# Nanobody design against a Sel1 repeat family protein from Opitutae

The target is a Sel1 repeat family protein from Opitutae, and the binder is a nanobody of 125 residues.

Target sequence: MFEEGKGVLQDYKQAAKWYTKAAEQEWDQDKIGDFYLEGKGVPQSYVKAHMWYNIRAANGWSDGESKRDNVAKKMTSDQIAEAQRMALEMVEANPKLMRD

Starting nanobody: QVQLQESGGGLVQAGGSLRLSCAASGGTGFSASMGWFRQAPGKEREFVAASRRSGGTTYYADSVRGRFTISRDNAKNTVYLEMNSLKPEDTAVYYCAALLAINSRNYPNPVPGFWGQGTQVTVSS

The predicted pose of the binder on its target:
């Protein structure tokens, strides 16, 4: 329901917040990346899409690797470095994002 | 915040060997991919080798394959670079680097998020 209904932009933002929290279980990391790639409920950002796909890739998912590398083709080296820094900081601050 | 500290650089004759170490720290520990880049005078920084956190997979630049060996002590968050059969063209500042997931098959070039300060390796002829 967060993805539909009245206040569509607000519903997407709330869904993105819930998906970010749920991403600690790695289930939704690619969906959150897709939100940022497409600008669904959040401002479009290749940097944040790359960050979330990269976290999924680090959890061993080949689709995360593919999506991360595809979005990187649209990014500058500085943007990729920023996304890598953000991903490392995110998993440092939120260890539950990483599978055992 | 992630911090990377290199050690083990120095001067060595061509054909010799050297071992670099890089320890990662940053509050809660660091478990991402770690690796090495190098920069010779007047050249751009280039990838040398990396080791993933999971699976133990290693990656090497073609120029060092068969001569350099990367290894990792995950308990110490430390990566090592054993450099054998050193050549003068291996002379460079070697930087430890961290990125979350390395996959050189799908990356045009690995782009790290964090860098060490660098350690000089000089190979004399």
């Amino acid at each position: 329901m967060f993805e539909e209904g009245k206040g569509v932009l607000q519903d997407y933002k709330q869904a993105a917040k819930w998906y970010t929290k749920a991403a600690e279980q790695e289930w939704d990391q690619d969906k959150i990346g897709d939100f940022y790639l497409e600008g669904k409920g959040v401002p479009q950002s290749y940097v944040k899409a790359h960050m979330w796909y990269n976290i999924r890739a680090a959890n061993g998912w080949s689709d995360g690797e593919s999506k991360r590398d595809n979005v990187a083709k649209k990014m500058t080296s500085d943007q990729i470095a920023e996304a890598q820094r953000m991903a490392l900081e995110m998993v440092e601050a939120n260890p539950k994002l990483m599978r055992d | 915040q992630v911090q990377l500290q290199e050690s083990g650089g120095g001067l060595v004759q061509a054909g010799g060997s050297l071992r670099l170490s890089c320890a990662a720290s940053g509050g809660t520990g660091f478990s991402a991919s770690m690796g090495w880049f190098r920069q010779a005078p007047g050249k751009e920084r280039e990838f040398v080798a990396a080791s993933r956190r999971s699976g133990g997979t290693t990656y090497y630049a073609d120029s060092v394959r068969g001569r350099f060996t990367i290894s990792r002590d995950n308990a110490k968050n430390t990566v090592y670079l054993e450099m054998n059969s050193l050549k003068p063209e291996d002379t460079a500042v070697y930087y430890c680097a961290a990125l979350l997931a390395i996959n050189s098959r799908n990356y045009p070039n690995p782009v790290p998020g964090f860098w060490g300060q660098g350690t000089q390796v000089t190979v004399s002829s």

No binding was measured for anything on this page: the structures and the outcomes alike are computed predictions.

## 1. L100->V

What L100->V was predicted to produce, where the target was concerned, was much weaker binding. In the current lead, here the starting design, L100 sat in CDR3 and was buried among target residues N54, I55, A58, A87, L88 and V91, while its backbone hydrogen-bonded to the target's Q84. With V100 the model no longer placed the nanobody reliably. Valine is also greasy but smaller, so it probably filled this pocket less well. L100 stayed.

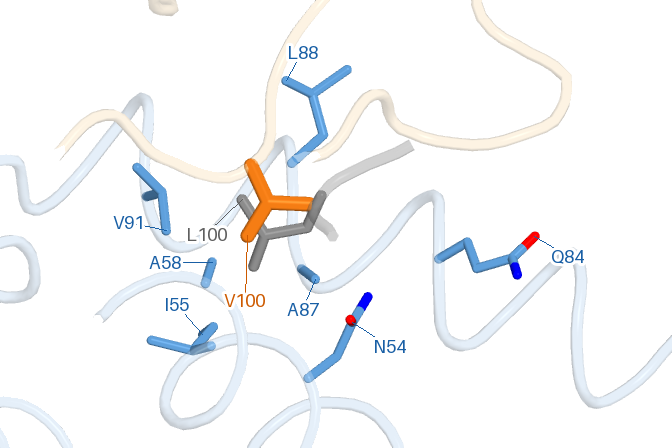
L100->V in close-up, with the old side chain in gray, the new one in orange and target residues N54, I55, A58, Q84, A87, L88 and V91 in blue. Only one of the repeated predictions is pictured each time, with dashes for its possible hydrogen bonds; a bond that most other predictions lack is treated as absent in the text.

## 2. S31->H

S31->H was predicted to be a gain for binding. S31, in CDR1, had no lasting contact with the target; H31 lay against the target's M98. In CDR3, the binder's unchanged R105 also picked up contact with the target's S66. The likely reason is size: a histidine ring offers M98 a surface that a small serine cannot. The mutant became the current lead, so H31 was carried forward.

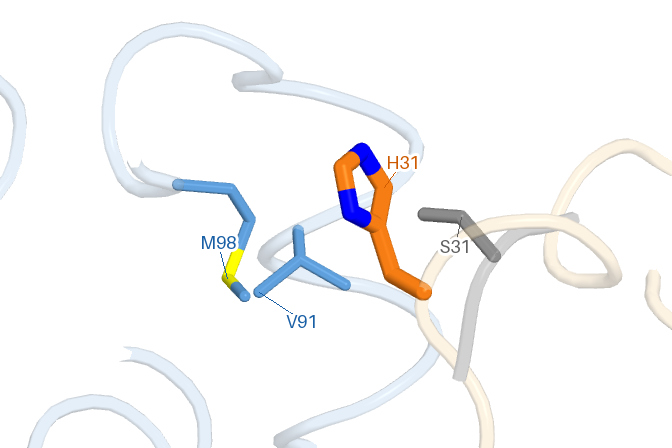
S31->H in close-up, with target residues V91 and M98.

## 3. T28->L/L100->E/A101->I/R105->K

Looking at T28->L/L100->E/A101->I/R105->K, the predicted binding verdict was strongly unfavorable. In the lead, T28 (CDR1) only grazed the target's L88 and E92. The other three sat in CDR3: L100 filled its greasy pocket, A101 lay on the target's A57 and A58 with a backbone hydrogen bond to R68, and R105 met S66 and D69. The mutant had no dependable placement, so no new contacts could be read. A charged glutamate in the L100 pocket is a plausible culprit, but four mutations came together and none can be blamed alone. The lead was unchanged.

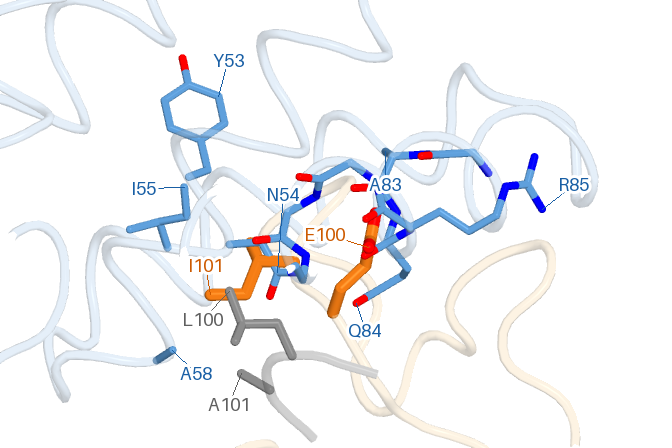
L100->E and A101->I, with the mutant laid onto the earlier design's pose, near target residues N54, I55, A58, Q84, A87 and L88.

## 4. H31->Y/A32->I/L100->F/I102->F

Against the target, the H31->Y/A32->I/L100->F/I102->F form was predicted to perform far worse than the current lead. In CDR1, Y31 lost H31's contact with the target's M98, while I32 gained one with L88. In CDR3, F100 kept only A58 out of L100's whole set of partners, and F102 touched nothing lasting, as I102 had before it. The nanobody shifted on the target, and R105 lost S66 and D69. Larger side chains may have forced that shift, though the combination doesn't show which one. The lead still stood.

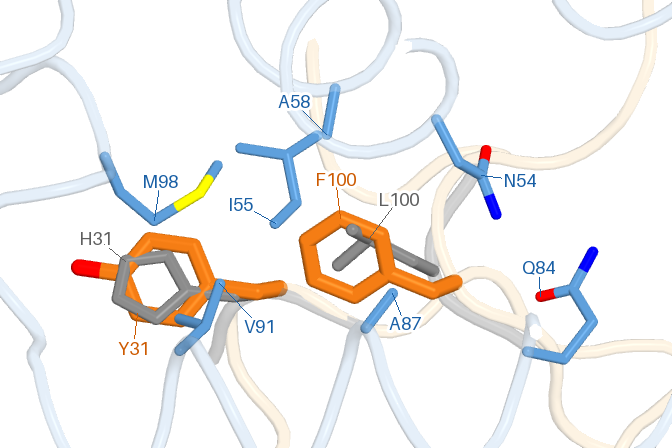
L100->F and H31->Y in close-up, with target residues N54, I55, A58, Q84, A87, V91 and M98.

## 5. A101->W

Versus the current lead, the A101->W mutant was probably the stronger binder, by prediction. W101, in CDR3, kept A101's contacts with the target's A57 and A58 and its backbone hydrogen bond to R68. It added packing and a hydrogen bond to the target's E65. Nearby, R105 exchanged its contact with S66 for a salt bridge to D69, while N103 lost a hydrogen bond to R68. Tryptophan probably helped by pairing a broad aromatic surface with a polar group, neither of which alanine has. W101 went into the new lead.

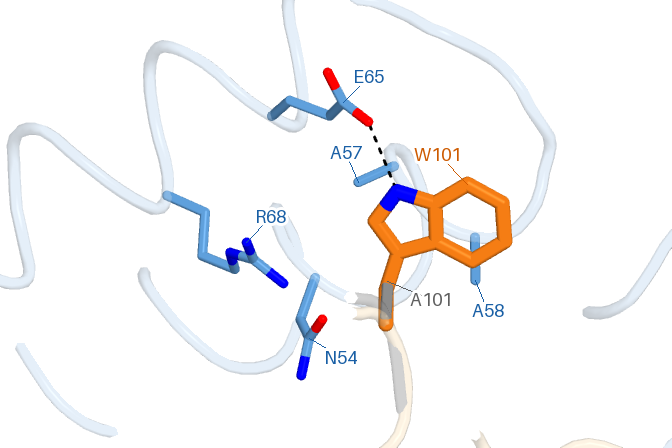
A101->W in close-up, with target residues N54, A57, A58, E65 and R68.

## 6. G26->E/G27->E/L99->I/W101->Y

What G26->E/G27->E/L99->I/W101->Y was predicted to produce, where the target was concerned, was tighter binding. In CDR1, G27 had only grazed the target's E92; E27 packed against V91, E92 and P95, with a backbone hydrogen bond to E92. E26 just brushed E92. In CDR3, I99 stayed on Q84 as L99 had, and Y101 reproduced every contact of W101. The framework residue V2 newly reached L88, E89 and E92, while R52 in CDR2 lost its salt bridge to E65. The larger side chain at 27 may have helped by adding surface, but the gain belongs to the set. All four mutations were carried forward.

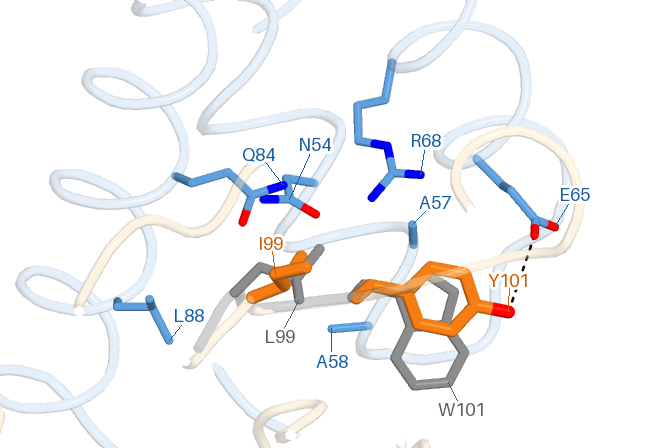
W101->Y and L99->I in close-up, with target residues N54, A57, A58, E65, R68, Q84 and L88.

## 7. Y101->P

Y101->P was predicted to be a heavy loss for binding. Y101 had touched the target's A57, A58 and E65, with hydrogen bonds to E65 and, through its backbone, R68. P101 lost all of these and met V91 and M98 instead, in a shifted pose. V2 let go of the target, and R105 ended up close to the target's R99, which carries the same charge. Proline has no polar side-chain group to replace tyrosine's hydrogen bond to E65, which probably contributed. Y101 was retained.

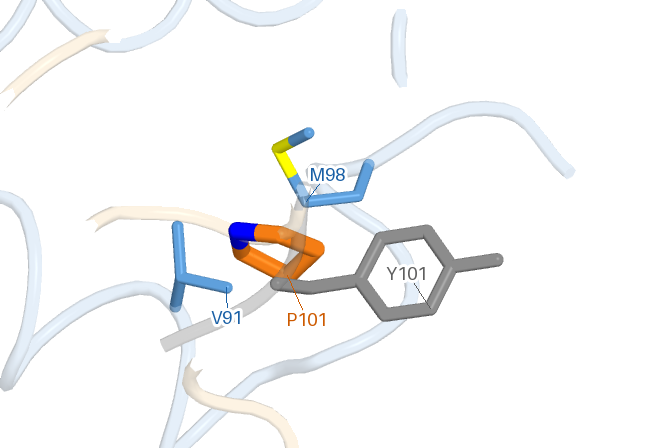
Y101->P, with the old binder laid onto the new pose, near target residues V91 and M98.

## 8. F30->V/R53->T/L100->E/N106->R

Looking at F30->V/R53->T/L100->E/N106->R, the predicted binding verdict was strongly unfavorable. F30 (CDR1) and R53 (CDR2) had only skimmed the target's D100. In CDR3, L100 filled its pocket and N106 hydrogen-bonded to the target's R68. The mutant could not be placed with any confidence. Two changes look risky on charge alone, a glutamate among greasy residues and an arginine facing R68, but the set does not separate them. The lead did not change.

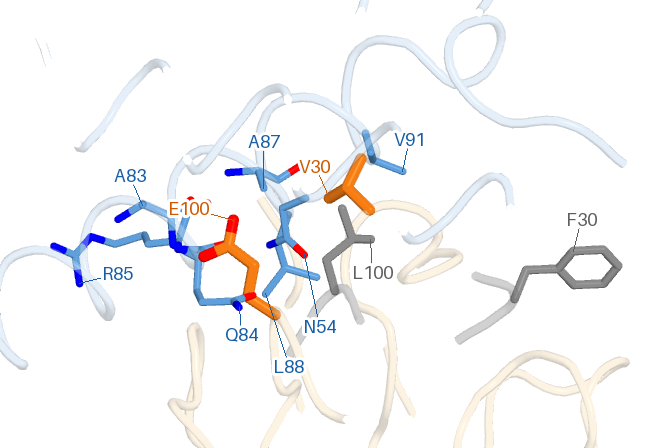
L100->E and F30->V, with the mutant laid onto the earlier design's pose, near target residues N54, Q84, R85, A87, L88 and V91.

## 9. A98->T/R105->K/P112->T/G113->N

Against the target, the A98->T/R105->K/P112->T/G113->N form was predicted to perform far worse than the current lead. All four positions are in CDR3. A98 had rested on the target's L88, which T98 only grazed. K105 gave up R105's salt bridge to D69 and hydrogen-bonded to the backbone of D100. T112 lost P112's faint contacts with A81 and Q84, while N113 gained a hydrogen bond to N54 and packed on Q84. The pose was a different one, and its new polar contacts evidently did not compensate in the model. Which mutation moved it is unknown, and the lead was kept.

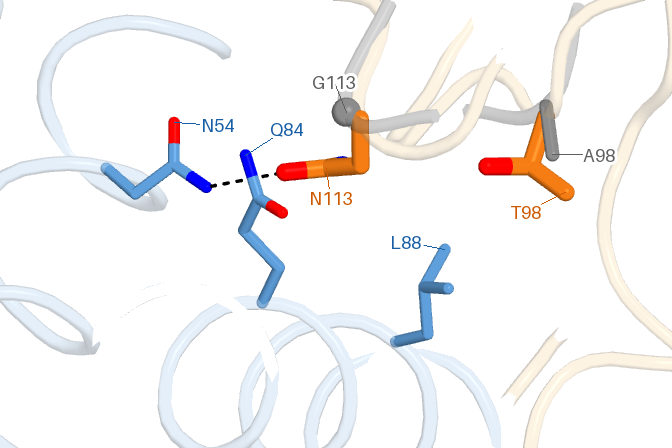
G113->N and A98->T, with the old binder laid onto the new pose, near target residues N54, Q84 and L88.

## 10. N103->L

Versus the current lead, the N103->L mutant was probably much the weaker binder, by prediction. N103, in CDR3, hydrogen-bonded to two acidic target residues, E65 and D69, and packed on E65. With L103 the model found no reliable placement. Leucine's side chain cannot form hydrogen bonds, so it probably left both acids without a partner. N103 remained in the lead.

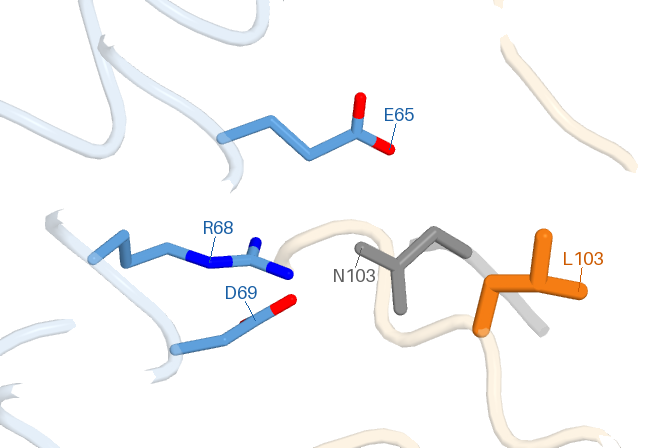
N103->L, with the mutant laid onto the earlier design's pose, near target residues E65, R68 and D69.

## 11. R53->Y/L100->Q/R105->K/F114->Y

What R53->Y/L100->Q/R105->K/F114->Y was predicted to produce, where the target was concerned, was much weaker binding. R53 (CDR2) barely met the target's D100. In CDR3, L100 was buried in its pocket, R105 made a salt bridge to D69, and F114 lay on R85, L88 and E89. None of this survived as a trustworthy pose. A polar glutamine suits the greasy L100 pocket poorly, which may be part of the reason, but the four effects cannot be separated. The lead was untouched.

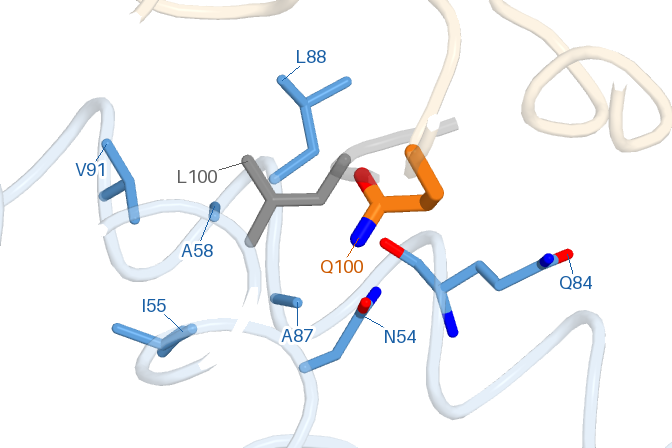
L100->Q in close-up, with target residues N54, I55, A58, Q84, A87, L88 and V91.

## 12. R105->K

R105->K was predicted to be close to binding-neutral. R105, in CDR3, formed a salt bridge with the target's D69; K105 still packed on D69, though the salt bridge was no longer seen. Both side chains are positively charged, which probably explains why an acidic neighbor accepted either. With no clear gain, the lead kept R105.

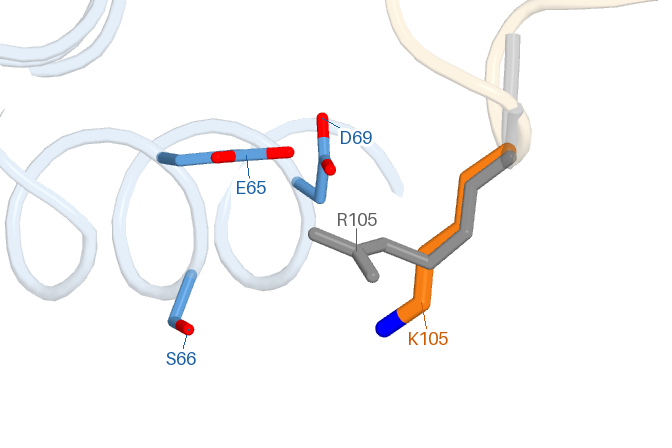
R105->K in close-up, with target residues E65, S66 and D69.

## 13. E26->R/E27->R/I102->L/G113->Y

Looking at E26->R/E27->R/I102->L/G113->Y, the predicted binding verdict was strongly unfavorable. In CDR1, E27 had packed on the target's V91, E92 and P95, and E26 had brushed E92. In CDR3, I102 grazed R68, and G113 grazed A81, Q84, R85 and L88. The mutant lost any dependable pose. Charge alone might have favored arginines near E92, so the contacts do not explain this result. The lead carried on as before.

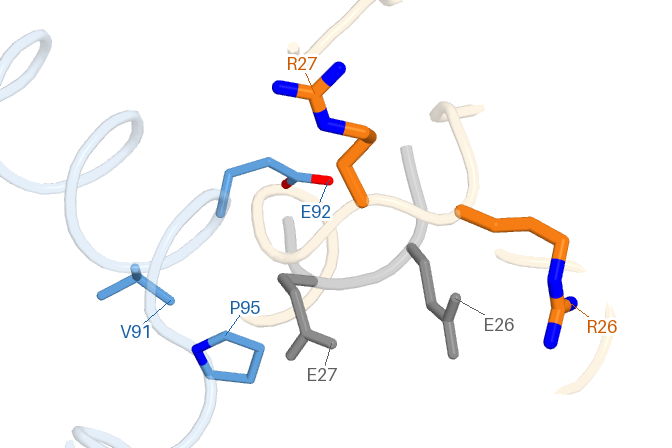
E27->R and E26->R, with the mutant laid onto the earlier design's pose, near target residues V91, E92 and P95.

## 14. E26->G/I99->L/Y101->A/V111->P

Against the target, the E26->G/I99->L/Y101->A/V111->P form was predicted to perform far worse than the current lead. E26 lies in CDR1 and the rest in CDR3, where I99 packed on the target's Q84, Y101 on A57, A58 and E65, and V111 on I80 and A81. No credible placement remained. Three of these mutations restored residues of the starting design, which did have a pose; only P111 was new. That casts some suspicion on proline, without isolating it. The lead was not replaced.

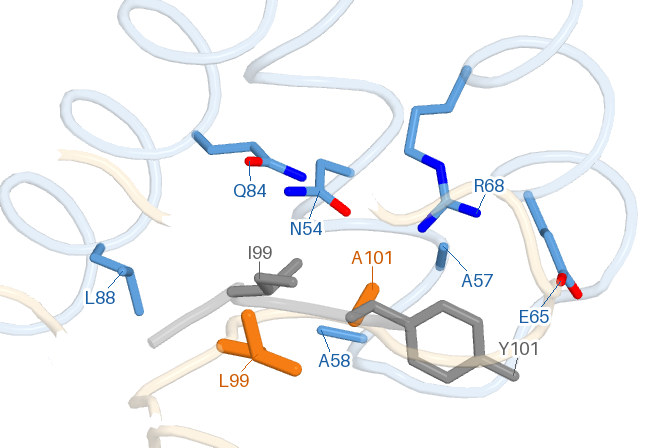
Y101->A and I99->L in close-up, with target residues N54, A57, A58, E65, R68, Q84 and L88.

## 15. N103->K

Versus the current lead, the N103->K mutant was probably much the weaker binder, by prediction. K103 kept packing on the target's E65 and formed a salt bridge with D69, but N103's hydrogen bonds to both acids were gone. Farther away, E27 lost V91 and its backbone hydrogen bond to E92, and A98 lost L88. A positive charge beside two acids looks sensible, so the contacts at 103 alone do not account for so large a drop. N103 was kept.

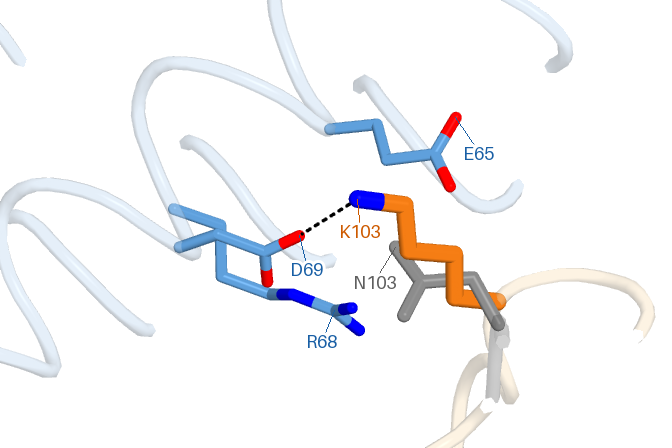
N103->K in close-up, with target residues E65, R68 and D69.

## 16. E26->Q/T28->K/I99->V/N103->D

What E26->Q/T28->K/I99->V/N103->D was predicted to produce, where the target was concerned, was weaker binding. In CDR1, Q26 gained a hydrogen bond to the target's E92, but K28 lost both of T28's. In CDR3, V99 still packed on Q84, while D103 formed a salt bridge with R68 and sat close to E65, an acid like itself. V2 lost its contacts. Repulsion between D103 and E65 may have contributed, though the set leaves this open. The lead held.

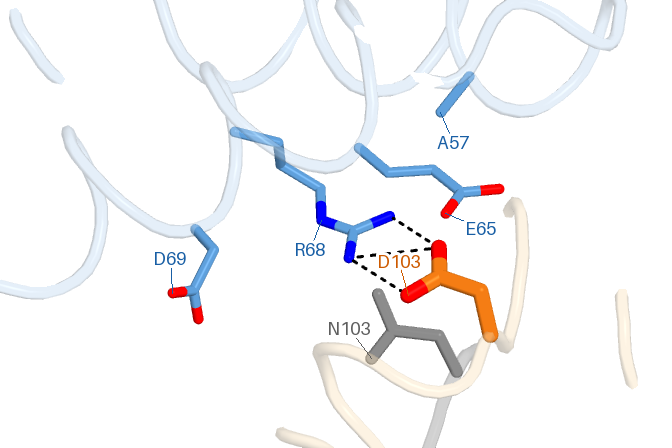
N103->D in close-up, with target residues A57, E65, R68 and D69.

## 17. L100->F

L100->F was predicted to be a heavy loss for binding. F100 kept every target contact of L100, including the backbone hydrogen bond to Q84, and V111 even added a backbone hydrogen bond to Q84. The visible cost was V2, which left L88, E89 and E92. The bulkier ring may fit the pocket under strain, but the contacts do not show it. L100 stayed in the lead.

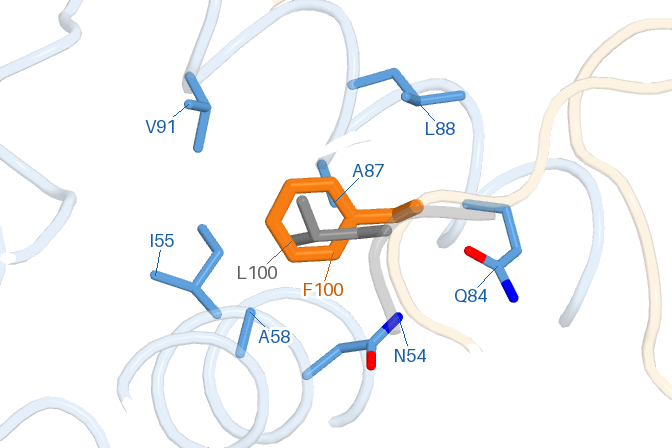
L100->F in close-up, with target residues N54, I55, A58, Q84, A87, L88 and V91.

## 18. Y101->R

Looking at Y101->R, the predicted binding verdict was strongly unfavorable. Y101 had packed on the target's A57, A58 and E65 and hydrogen-bonded to E65 and R68, the latter through its backbone. With R101 the model settled on no reliable pose. Although E65 is acidic, a positive charge next to R68 was probably unwelcome. Y101 was kept.

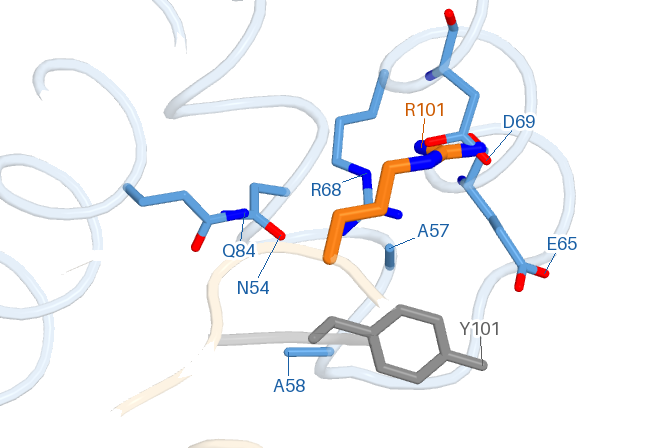
Y101->R, with the mutant laid onto the earlier design's pose, near target residues N54, A57, A58, E65, R68, D69 and Q84.

## 19. F114->N

Against the target, the F114->N form was predicted to perform far worse than the current lead. F114, late in CDR3, lay across the target's R85, L88 and E89. N114 left the model without a dependable placement. Asparagine is small and polar, so it probably could not replace the ring's greasy surface. F114 stayed.

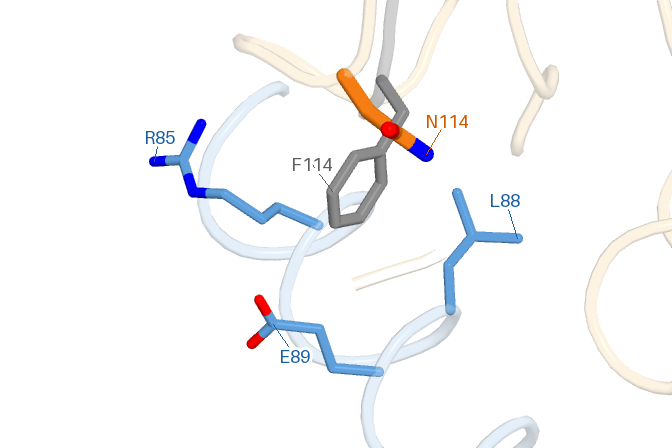
F114->N, with the mutant laid onto the earlier design's pose, near target residues R85, L88 and E89.

## The final lead

The best design overall was the mutant from trial 6, which differs from the start by G26->E/G27->E/S31->H/L99->I/A101->Y. It was predicted to bind far better than the starting design.

Final nanobody: QVQLQESGGGLVQAGGSLRLSCAASEETGFHASMGWFRQAPGKEREFVAASRRSGGTTYYADSVRGRFTISRDNAKNTVYLEMNSLKPEDTAVYYCAAILYINSRNYPNPVPGFWGQGTQVTVSS

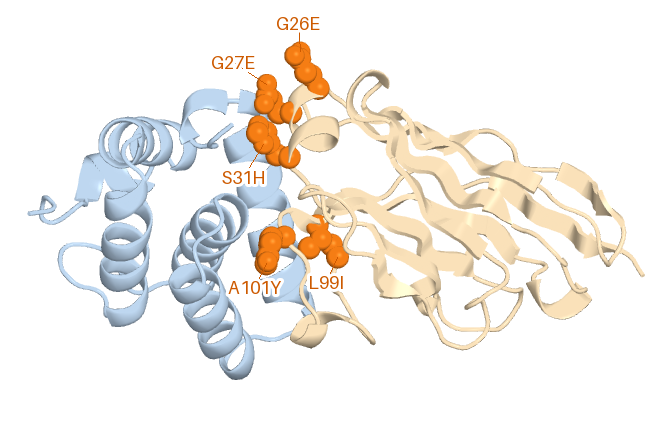
The whole final complex, with the target in pale blue, the binder in pale orange and the side chains that differ from the start as orange spheres.

## What this target wants from a binder

The predictions favor a greasy CDR3 core set against the target's helices. Position 100 carries most of it and wants leucine: valine and phenylalanine each failed alone, and every set containing glutamate, glutamine or phenylalanine there failed too. Position 114 wants a large aromatic side chain; asparagine failed alone, and tyrosine was tried only within a losing set.

Position 101 favors an aromatic residue that can also hydrogen-bond to the target's E65. Tryptophan improved on alanine, and tyrosine kept the same contacts within a winning set. Proline and arginine are best avoided. Position 103 favors asparagine, which hydrogen-bonds to E65 and D69; leucine and lysine each failed alone, and aspartate came in a losing set. Position 105 needs a positive charge near D69, and arginine and lysine looked interchangeable there.

In CDR1, histidine at 31 is favored for its contact with M98. Glutamate at 27 came with a gain and arginine with a loss, but always in company, so that preference is tentative. The broader caution is that a plausible new contact, even a salt bridge, did not guarantee better predicted binding when it cost contacts elsewhere.